The target is the antitoxin subunit of a toxin-antitoxin system from unclassified Ignavibacteria, or possibly one domain of it.

Target sequence: MSKEIIAEKIDLILESISIIHERMSKINSADQFVSSPFGIMLLDSIVIRLQIIGEQTKGIDKLDKLLLPKFPSVEWNKIMRLRDLISHHYEDIDYEDIDYEIVFQICKNELPRLTNELQKIKLELRDT

Starting binder sequence: KRRRRLYFFKINPNFFRRLLRQFRKFLEEGGADEDAISDFIDVLLLAADFLADDDDDEDDDDDD

Co-folded model of the target and the binder:
Amino acid sequence: MSKEIIAEKIDLILESISIIHERMSKINSADQFVSSPFGIMLLDSIVIRLQIIGEQTKGIDKLDKLLLPKFPSVEWNKIMRLRDLISHHYEDIDYEDIDYEIVFQICKNELPRLTNELQKIKLELRDT
Amino acid sequence: KRRRRLYFFKINPNFFRRLLRQFRKFLEEGGADEDAISDFIDVLLLAADFLADDDDDEDDDDDD
């Protein structure tokens, strides 16, 4: 059933945001992503989670093309494109090939809004 | 084509190799505590779940 599958995808996105928040709590500047092996692990963990968020968001949109546009405070195309931005140079990754400053900004500035909107979508799926 | 429940996303093996190299460097630094080692292992396990690989001995004949 599409509603159950969509809710599962939302839960995976919310789980990934929670993990990103925990990773982000270990640093206070973007430069820390590349200052140590631990920082690089944080960056890699976050990059994988952002890719999951993008893929699951695409999956939601594929299942119900009318759902995400109802919640326009999130730029859903930007969320879906995160995977493309992050994965384009992954084969031969130097930390300079990932824009870790943009990763830091996305995690600080965009994920809380995404969380709020996903909770609203879950409530709408329950009511319909 | 069969619809899969797996994520569409796959991790390049070079990304996984890089992550393993960072883990080795982390351990060589000698200051690793148990929580940080656990975090690294969790990231390695996550990455392994998405690894795009040439090891295609997955059983396609699972009927469930």

All structures and changes in binding described here are computed predictions, and none has been checked by experiment.

## Mutant 1: A47T

For the A47T mutant, the predicted strength of binding shrinks. A47, in the binder's third helix, only grazes the target's I48, and with threonine there the complex has no reliable modelled arrangement. Threonine adds a hydroxyl and a branch near the backbone, which may suit neither the helix nor this nonpolar neighbor. The starting design remains the parent, the best design so far and the basis for the next edit.

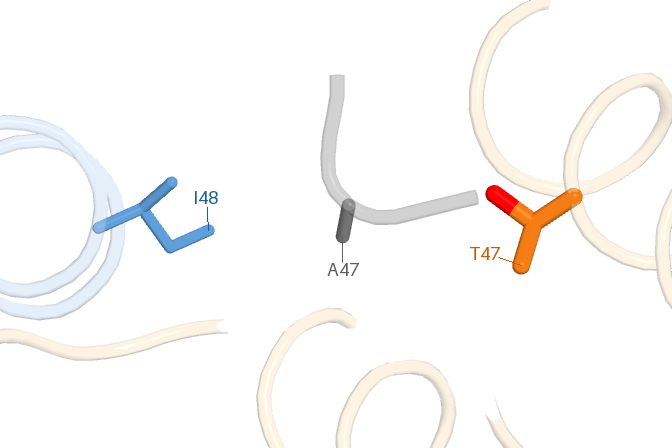
A47T overlaid on the parent's pose beside target I48, with the old side chain gray, the new one orange and the target's residues blue. Only one of the repeated predictions is pictured each time, with dashes for its possible hydrogen bonds; the text goes by what most predictions agree on, which may be fewer bonds.

## Mutant 2: F50L

With F50L, the binder may well bind the target more avidly, according to the prediction. F50, in the third helix, rests against the target's I52, whereas leucine just brushes I48. Binder L46 also loses its contact with target R49. These thinner contacts do not explain the gain, though a smaller hydrophobic side chain may let the helix settle more comfortably. F50L is carried forward.

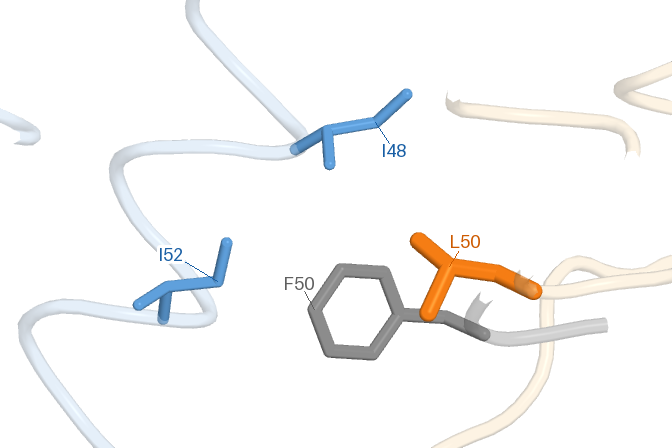
F50L with target I48 and I52.

## Mutant 3: F9Y and F15G

F9Y and F15G yield a binder that is expected to grip the target far less firmly than the parent. Binder F9, in the loop after the first helix, lies against target Q51, I52 and E55, while F15, in the second helix, covers D44 and I48. The mutant finds no dependable placement. Tyrosine adds a polar hydroxyl, and glycine removes a whole ring and tends to loosen a helix, but this pair alone cannot apportion the loss. Both edits are dropped.

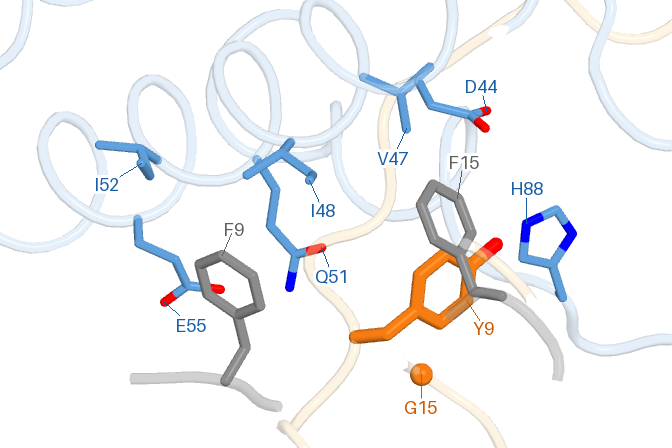
F9Y and F15G overlaid on the parent's pose among target D44, V47, I48, Q51, I52, E55 and H88.

## Mutant 4: N12Y

For the N12Y mutant, predicted binding strength falls sharply. In the parent, loop residue N12 has no persistent contact with the target, so lost contacts cannot explain why the mutant's position becomes uncertain. Asparagine just ahead of a helix often caps it, and tyrosine may remove that support or crowd the interface. N12 stays.

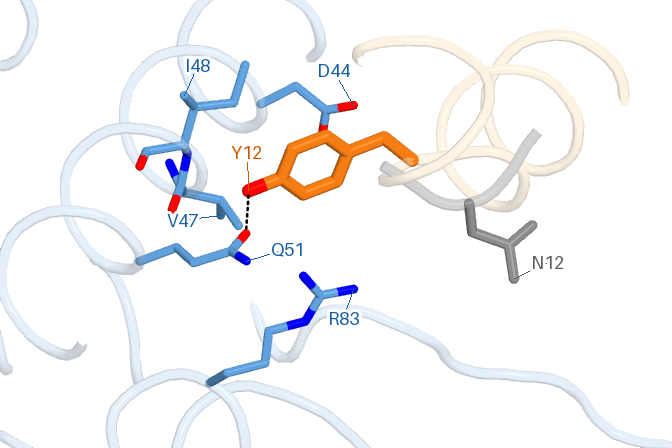
N12Y near target D44, V47, I48, Q51 and R83.

## Mutant 5: F9V

With F9V, the binder is predicted to bind the target more avidly. Valine at this loop position meets the same target residues as phenylalanine: Q51, I52 and E55. The aromatic ring therefore seems unnecessary, and a compact nonpolar side chain may fit better against I52 and its polar neighbors. F9V joins F50L in the parent.

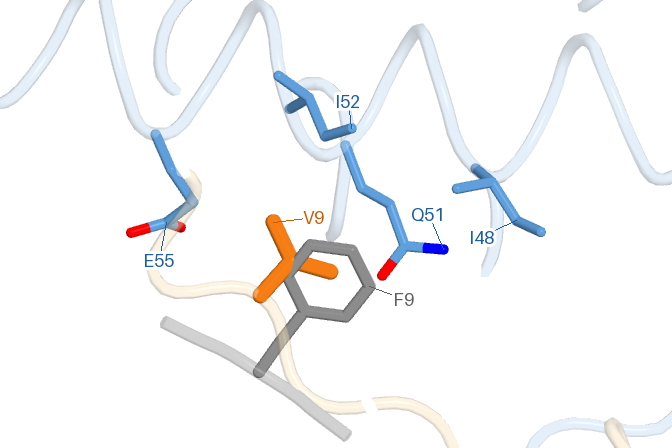
F9V with target I48, Q51, I52 and E55.

## Mutant 6: F15G

F15G alone yields a binder whose computed grip is much weaker than the parent's. The ring of binder F15 spans target D44, I48 and Y95, and without it no convincing complex emerges. Glycine probably leaves a gap over this surface and makes the second helix more flexible. This edit could also account for the loss in mutant 3, leaving the effect of F9Y unknown. F15 is retained.

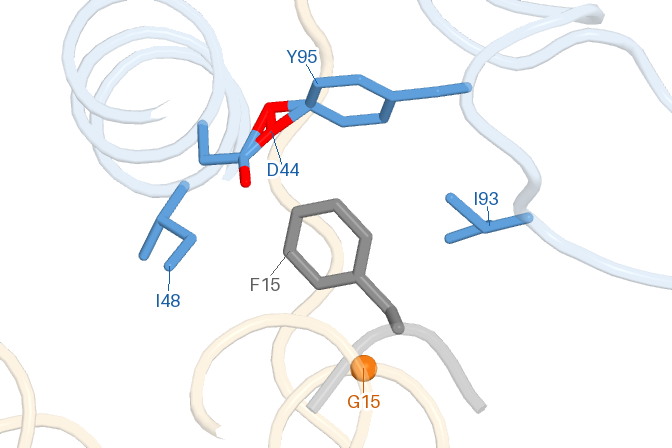
F15G overlaid on the parent's pose with target D44, I48, I93 and Y95.

## Mutant 7: R18I and V43L

For the mutant carrying R18I and V43L, the expected strength of binding drops steeply. Binder R18, in the second helix, leans on target Y95, and V43, in the third, sits against S45. The mutant has no well-defined pose. Isoleucine lacks arginine's reach and positive charge near an acidic part of the target, while leucine may overfill valine's space. Either could be responsible, and neither is kept.

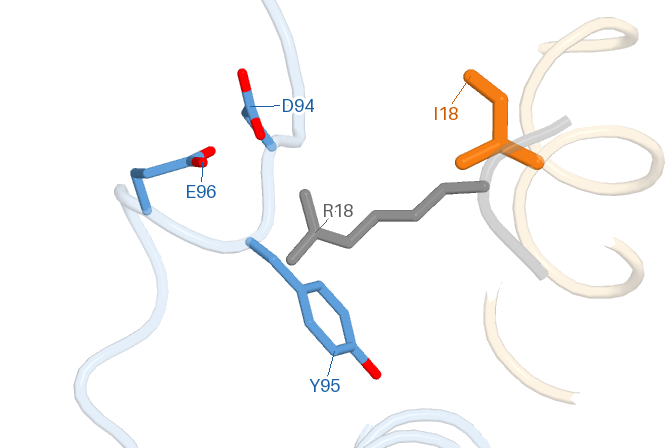
R18I overlaid on the parent's pose beside target D94, Y95 and E96.

## Mutant 8: L50R

With L50R, the prediction is for far less avid binding. Binder L50 makes only glancing contact with target I48, yet arginine leaves the binder without a reliable placement. Phenylalanine and leucine both support a modelled complex, which suggests that this position near target I48 and I52 needs to be hydrophobic. Partly burying a long, charged side chain there would be costly. L50 stays.

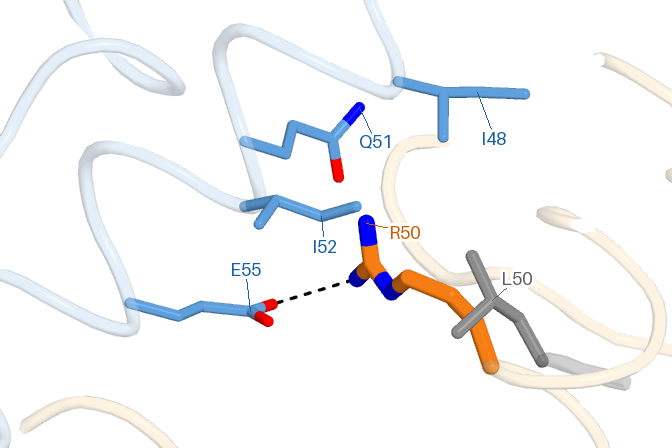
L50R with target I48, Q51, I52 and E55.

## Mutant 9: Q22N and A36E

Q22N and A36E yield a binder that is modelled to grip the target more firmly than the parent. In the binder's second helix, Q22 lies against target I40 and M41. The shorter asparagine contacts P37 and I40 and hydrogen-bonds to the backbone of P37. In the third helix, A36 scarcely reaches target F38, whereas glutamate rests against it, presumably through its nonpolar stem.

Elsewhere, binder V43 gains contact with target M41, binder F23 loses it, and binder F40 leaves target F38 and L42. The new hydrogen bond and the fuller contact with F38 are both plausible contributors, but their effects cannot be separated. Both edits enter the parent.

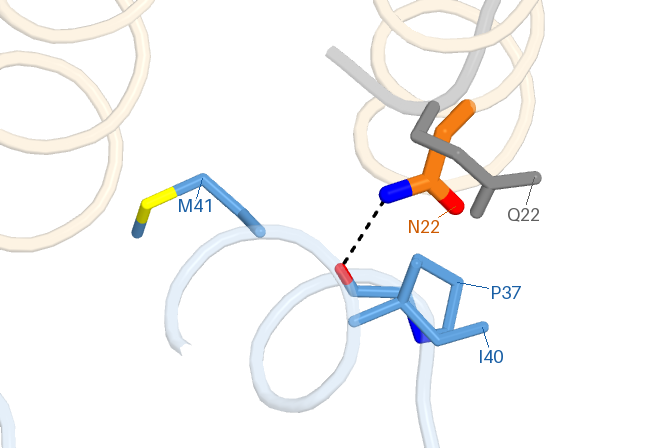
Q22N with target P37, I40 and M41.

## Mutant 10: L46R

For the L46R mutant, computed binding strength shrinks greatly. L46, in the binder's third helix, makes a hydrophobic contact with target I48, and with arginine the complex cannot be placed with confidence. The edit puts a positive charge against a nonpolar surface and near the target's own R49, so poor burial and repulsion may both contribute. The parent keeps L46.

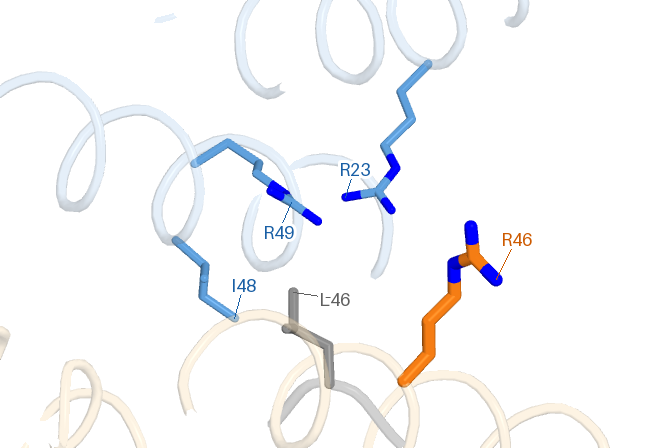
L46R with target R23, I48 and R49.

## Mutant 11: V43A

With V43A, the binder is expected to bind much less avidly. Binder V43 nestles against target M41 and S45, but alanine only skims S45 and I48. The binder shifts, its F15 loses target I93, and its N22 loses both the packing and the hydrogen bond at target P37. Valine appears to act as a spacer whose bulk keeps contacts on the neighboring helix aligned. V43 is retained.

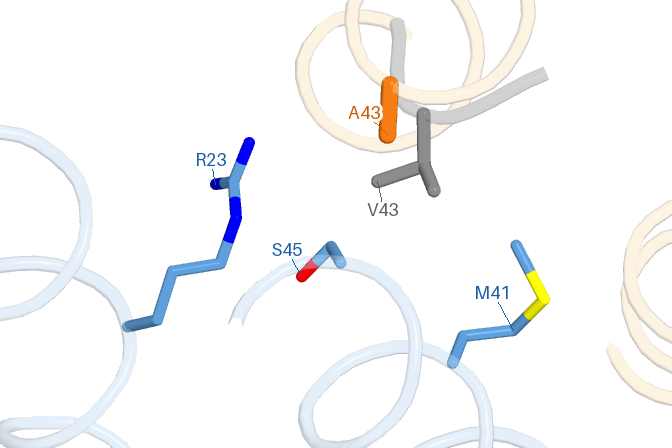
V43A with target R23, M41 and S45.

## Mutant 12: Y7N and L19T

Y7N and L19T yield a binder with a predicted grip far below the parent's. Y7, in the binder's first helix, lies against target L12 and I52 and makes a backbone hydrogen bond to Q56. L19, in the second helix, contacts target D44. No dependable pose remains in the mutant. Both edits substitute a smaller, polar side chain and probably give up useful packing, though their shares of the loss are unknown. Both are discarded.

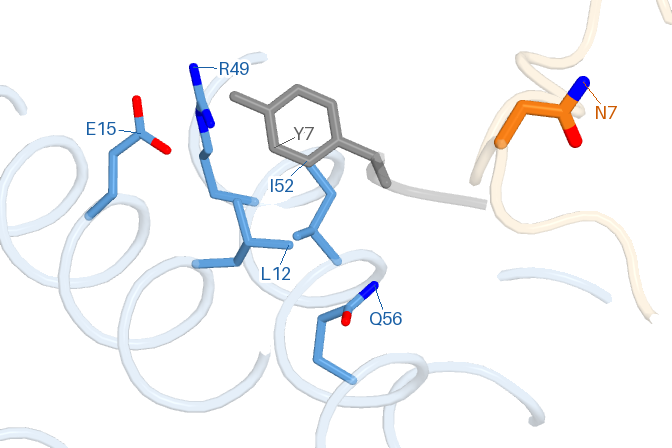
Y7N overlaid on the parent's pose with target L12, E15, R49, I52 and Q56.

## Mutant 13: D54T

For the D54T mutant, the predicted strength of binding persists at about the parent's level. Position 54 lies in the binder's acidic tail, beyond the third helix, and neither aspartate nor threonine makes lasting contact with the target. Removing a charge this far from the interface seems to matter little. The parent is unchanged.

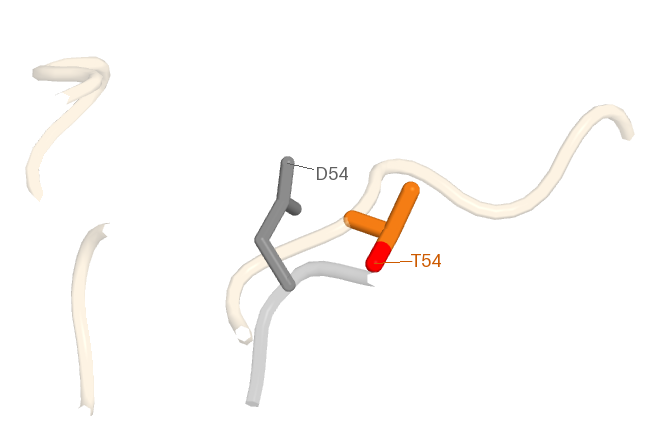
D54T, with no target residue close enough to be drawn.

## Mutant 14: F8L

With F8L, the binder is predicted to bind about as before. At this loop position, phenylalanine and leucine both just brush target K9, E55 and Q56. The ring apparently offers little along this polar edge that leucine cannot supply. With no clear gain, the edit is not adopted.

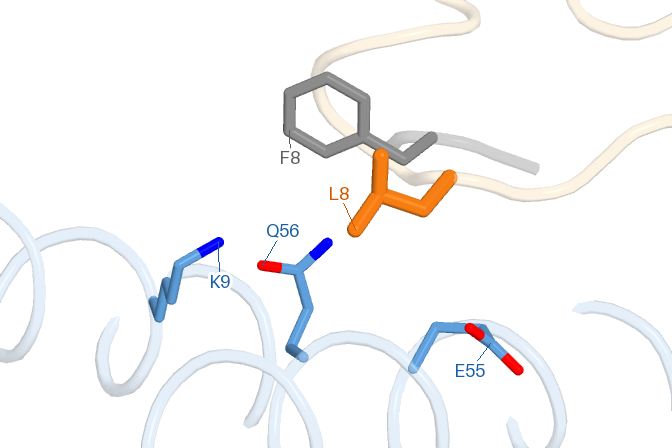
F8L with target K9, E55 and Q56.

## Mutant 15: F15N and L46V

F15N and L46V yield a binder that is expected to hold the target far less firmly. In the parent, binder F15 contacts target D44, I48, Y90 and I93, and binder L46 also meets I48. The mutant's placement is uncertain. Asparagine is smaller and polar, and valine has less reach than leucine, so both may uncover I48. This agrees with the earlier losses at these positions, although neither edit is tested alone. Neither is kept.

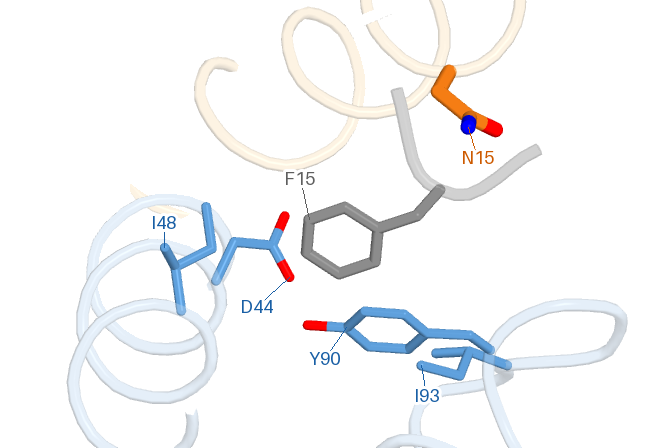
F15N overlaid on the parent's pose with target D44, I48, Y90 and I93.

## Mutant 16: F8L and F26Y

For the mutant combining F8L and F26Y, predicted binding strength grows. Binder L8 again grazes target K9, E55 and Q56. Y26, in the binder's second helix, keeps phenylalanine's contacts with target P37 and F38. Elsewhere, binder R18 gains packing and a salt bridge with target D44, binder D39 gains contact with M41, and binder F15 loses I93.

Since F8L alone made little difference to the same parent, F26Y is the likelier source of the gain. Tyrosine preserves the ring packing and may seat the helix slightly differently, but its hydroxyl has no evident hydrogen-bond partner on the target. Both edits are carried forward.

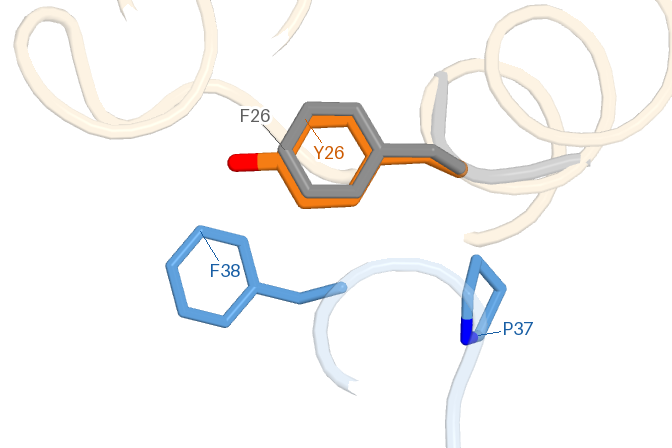
F26Y with target P37 and F38.

## Mutant 17: E36W and D39Y

With E36W and D39Y, the binder is predicted to bind far less avidly. Both positions lie in the third helix. Tryptophan keeps the contact of E36 with target F38 and adds L42. Binder D39 contacts target R23 and M41 and forms salt bridges with R23 and K26, despite the like charge of nearby E22. Tyrosine touches R23 and L42 but forfeits those bridges.

The binder shifts, and although its F23 regains target M41, its Y7 loses hydrogen bonds to E15 and Q56, and its N22 loses the bond to P37. Added bulk, lost charge pairing or both may be responsible. Neither edit is retained.

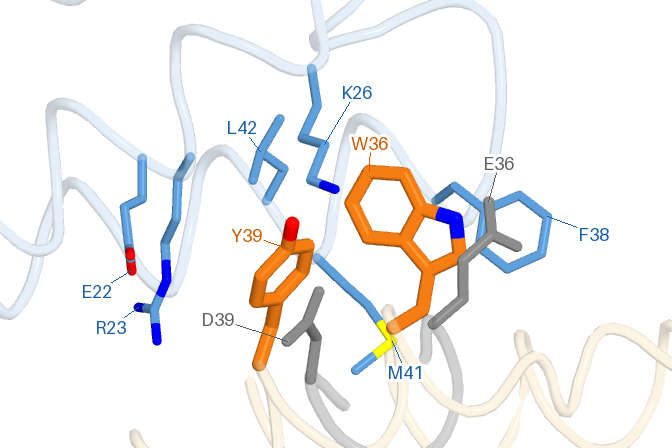
D39Y and E36W with target E22, R23, K26, F38, M41 and L42.

## What the predictions favor

The best design is mutant 16, which carries F8L, F9V, Q22N, F26Y, A36E and F50L. It is predicted to bind far more strongly than the starting design, with a confidently modelled interface.

Final binder sequence: KRRRRLYLVKINPNFFRRLLRNFRKYLEEGGADEDEISDFIDVLLLAADLLADDDDDEDDDDDD

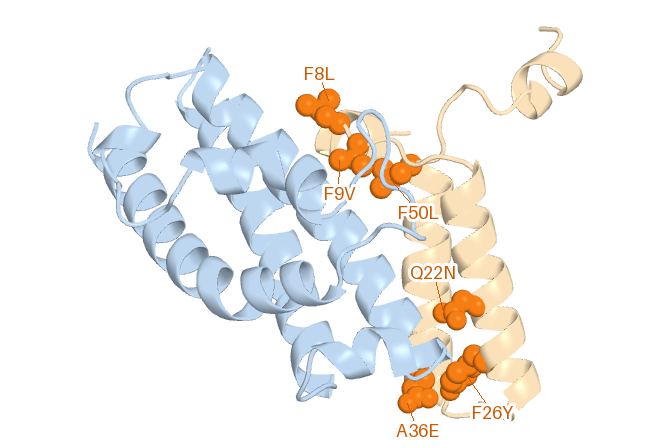
The final complex, with the target pale blue, the binder pale orange and the side chains that differ from the start as orange spheres.

The predictions favor well-sized hydrophobic side chains along the target helix running from M41 to I52. On the binder, this means a large ring at position 15 over target D44 and I48, leucine at 46 against I48, and valine at 43 against M41 and S45. At binder positions 9 and 50, valine and leucine respectively do better than phenylalanine. Binder Y7 covers target L12 and I52 and hydrogen-bonds to E15 and Q56, while binder L19 rests on D44, though these two were only changed together.

Around target P37 and F38, the favored combination is a short hydrogen-bonding amide at binder position 22, tyrosine at 26 and glutamate at 36. The best design also pairs complementary charges, binder R18 with target D44 and binder D39 with target R23 and K26, although neither position was edited alone. Binder positions 8 and 54 tolerate the substitutions tried.

The predictions argue against shrinking binder F15 or V43, placing arginine at 46 or 50, and replacing A47 with threonine or N12 with tyrosine. They also disfavor bulky aromatics at 36 and 39 together, where the added contacts come at the expense of salt bridges and hydrogen bonds.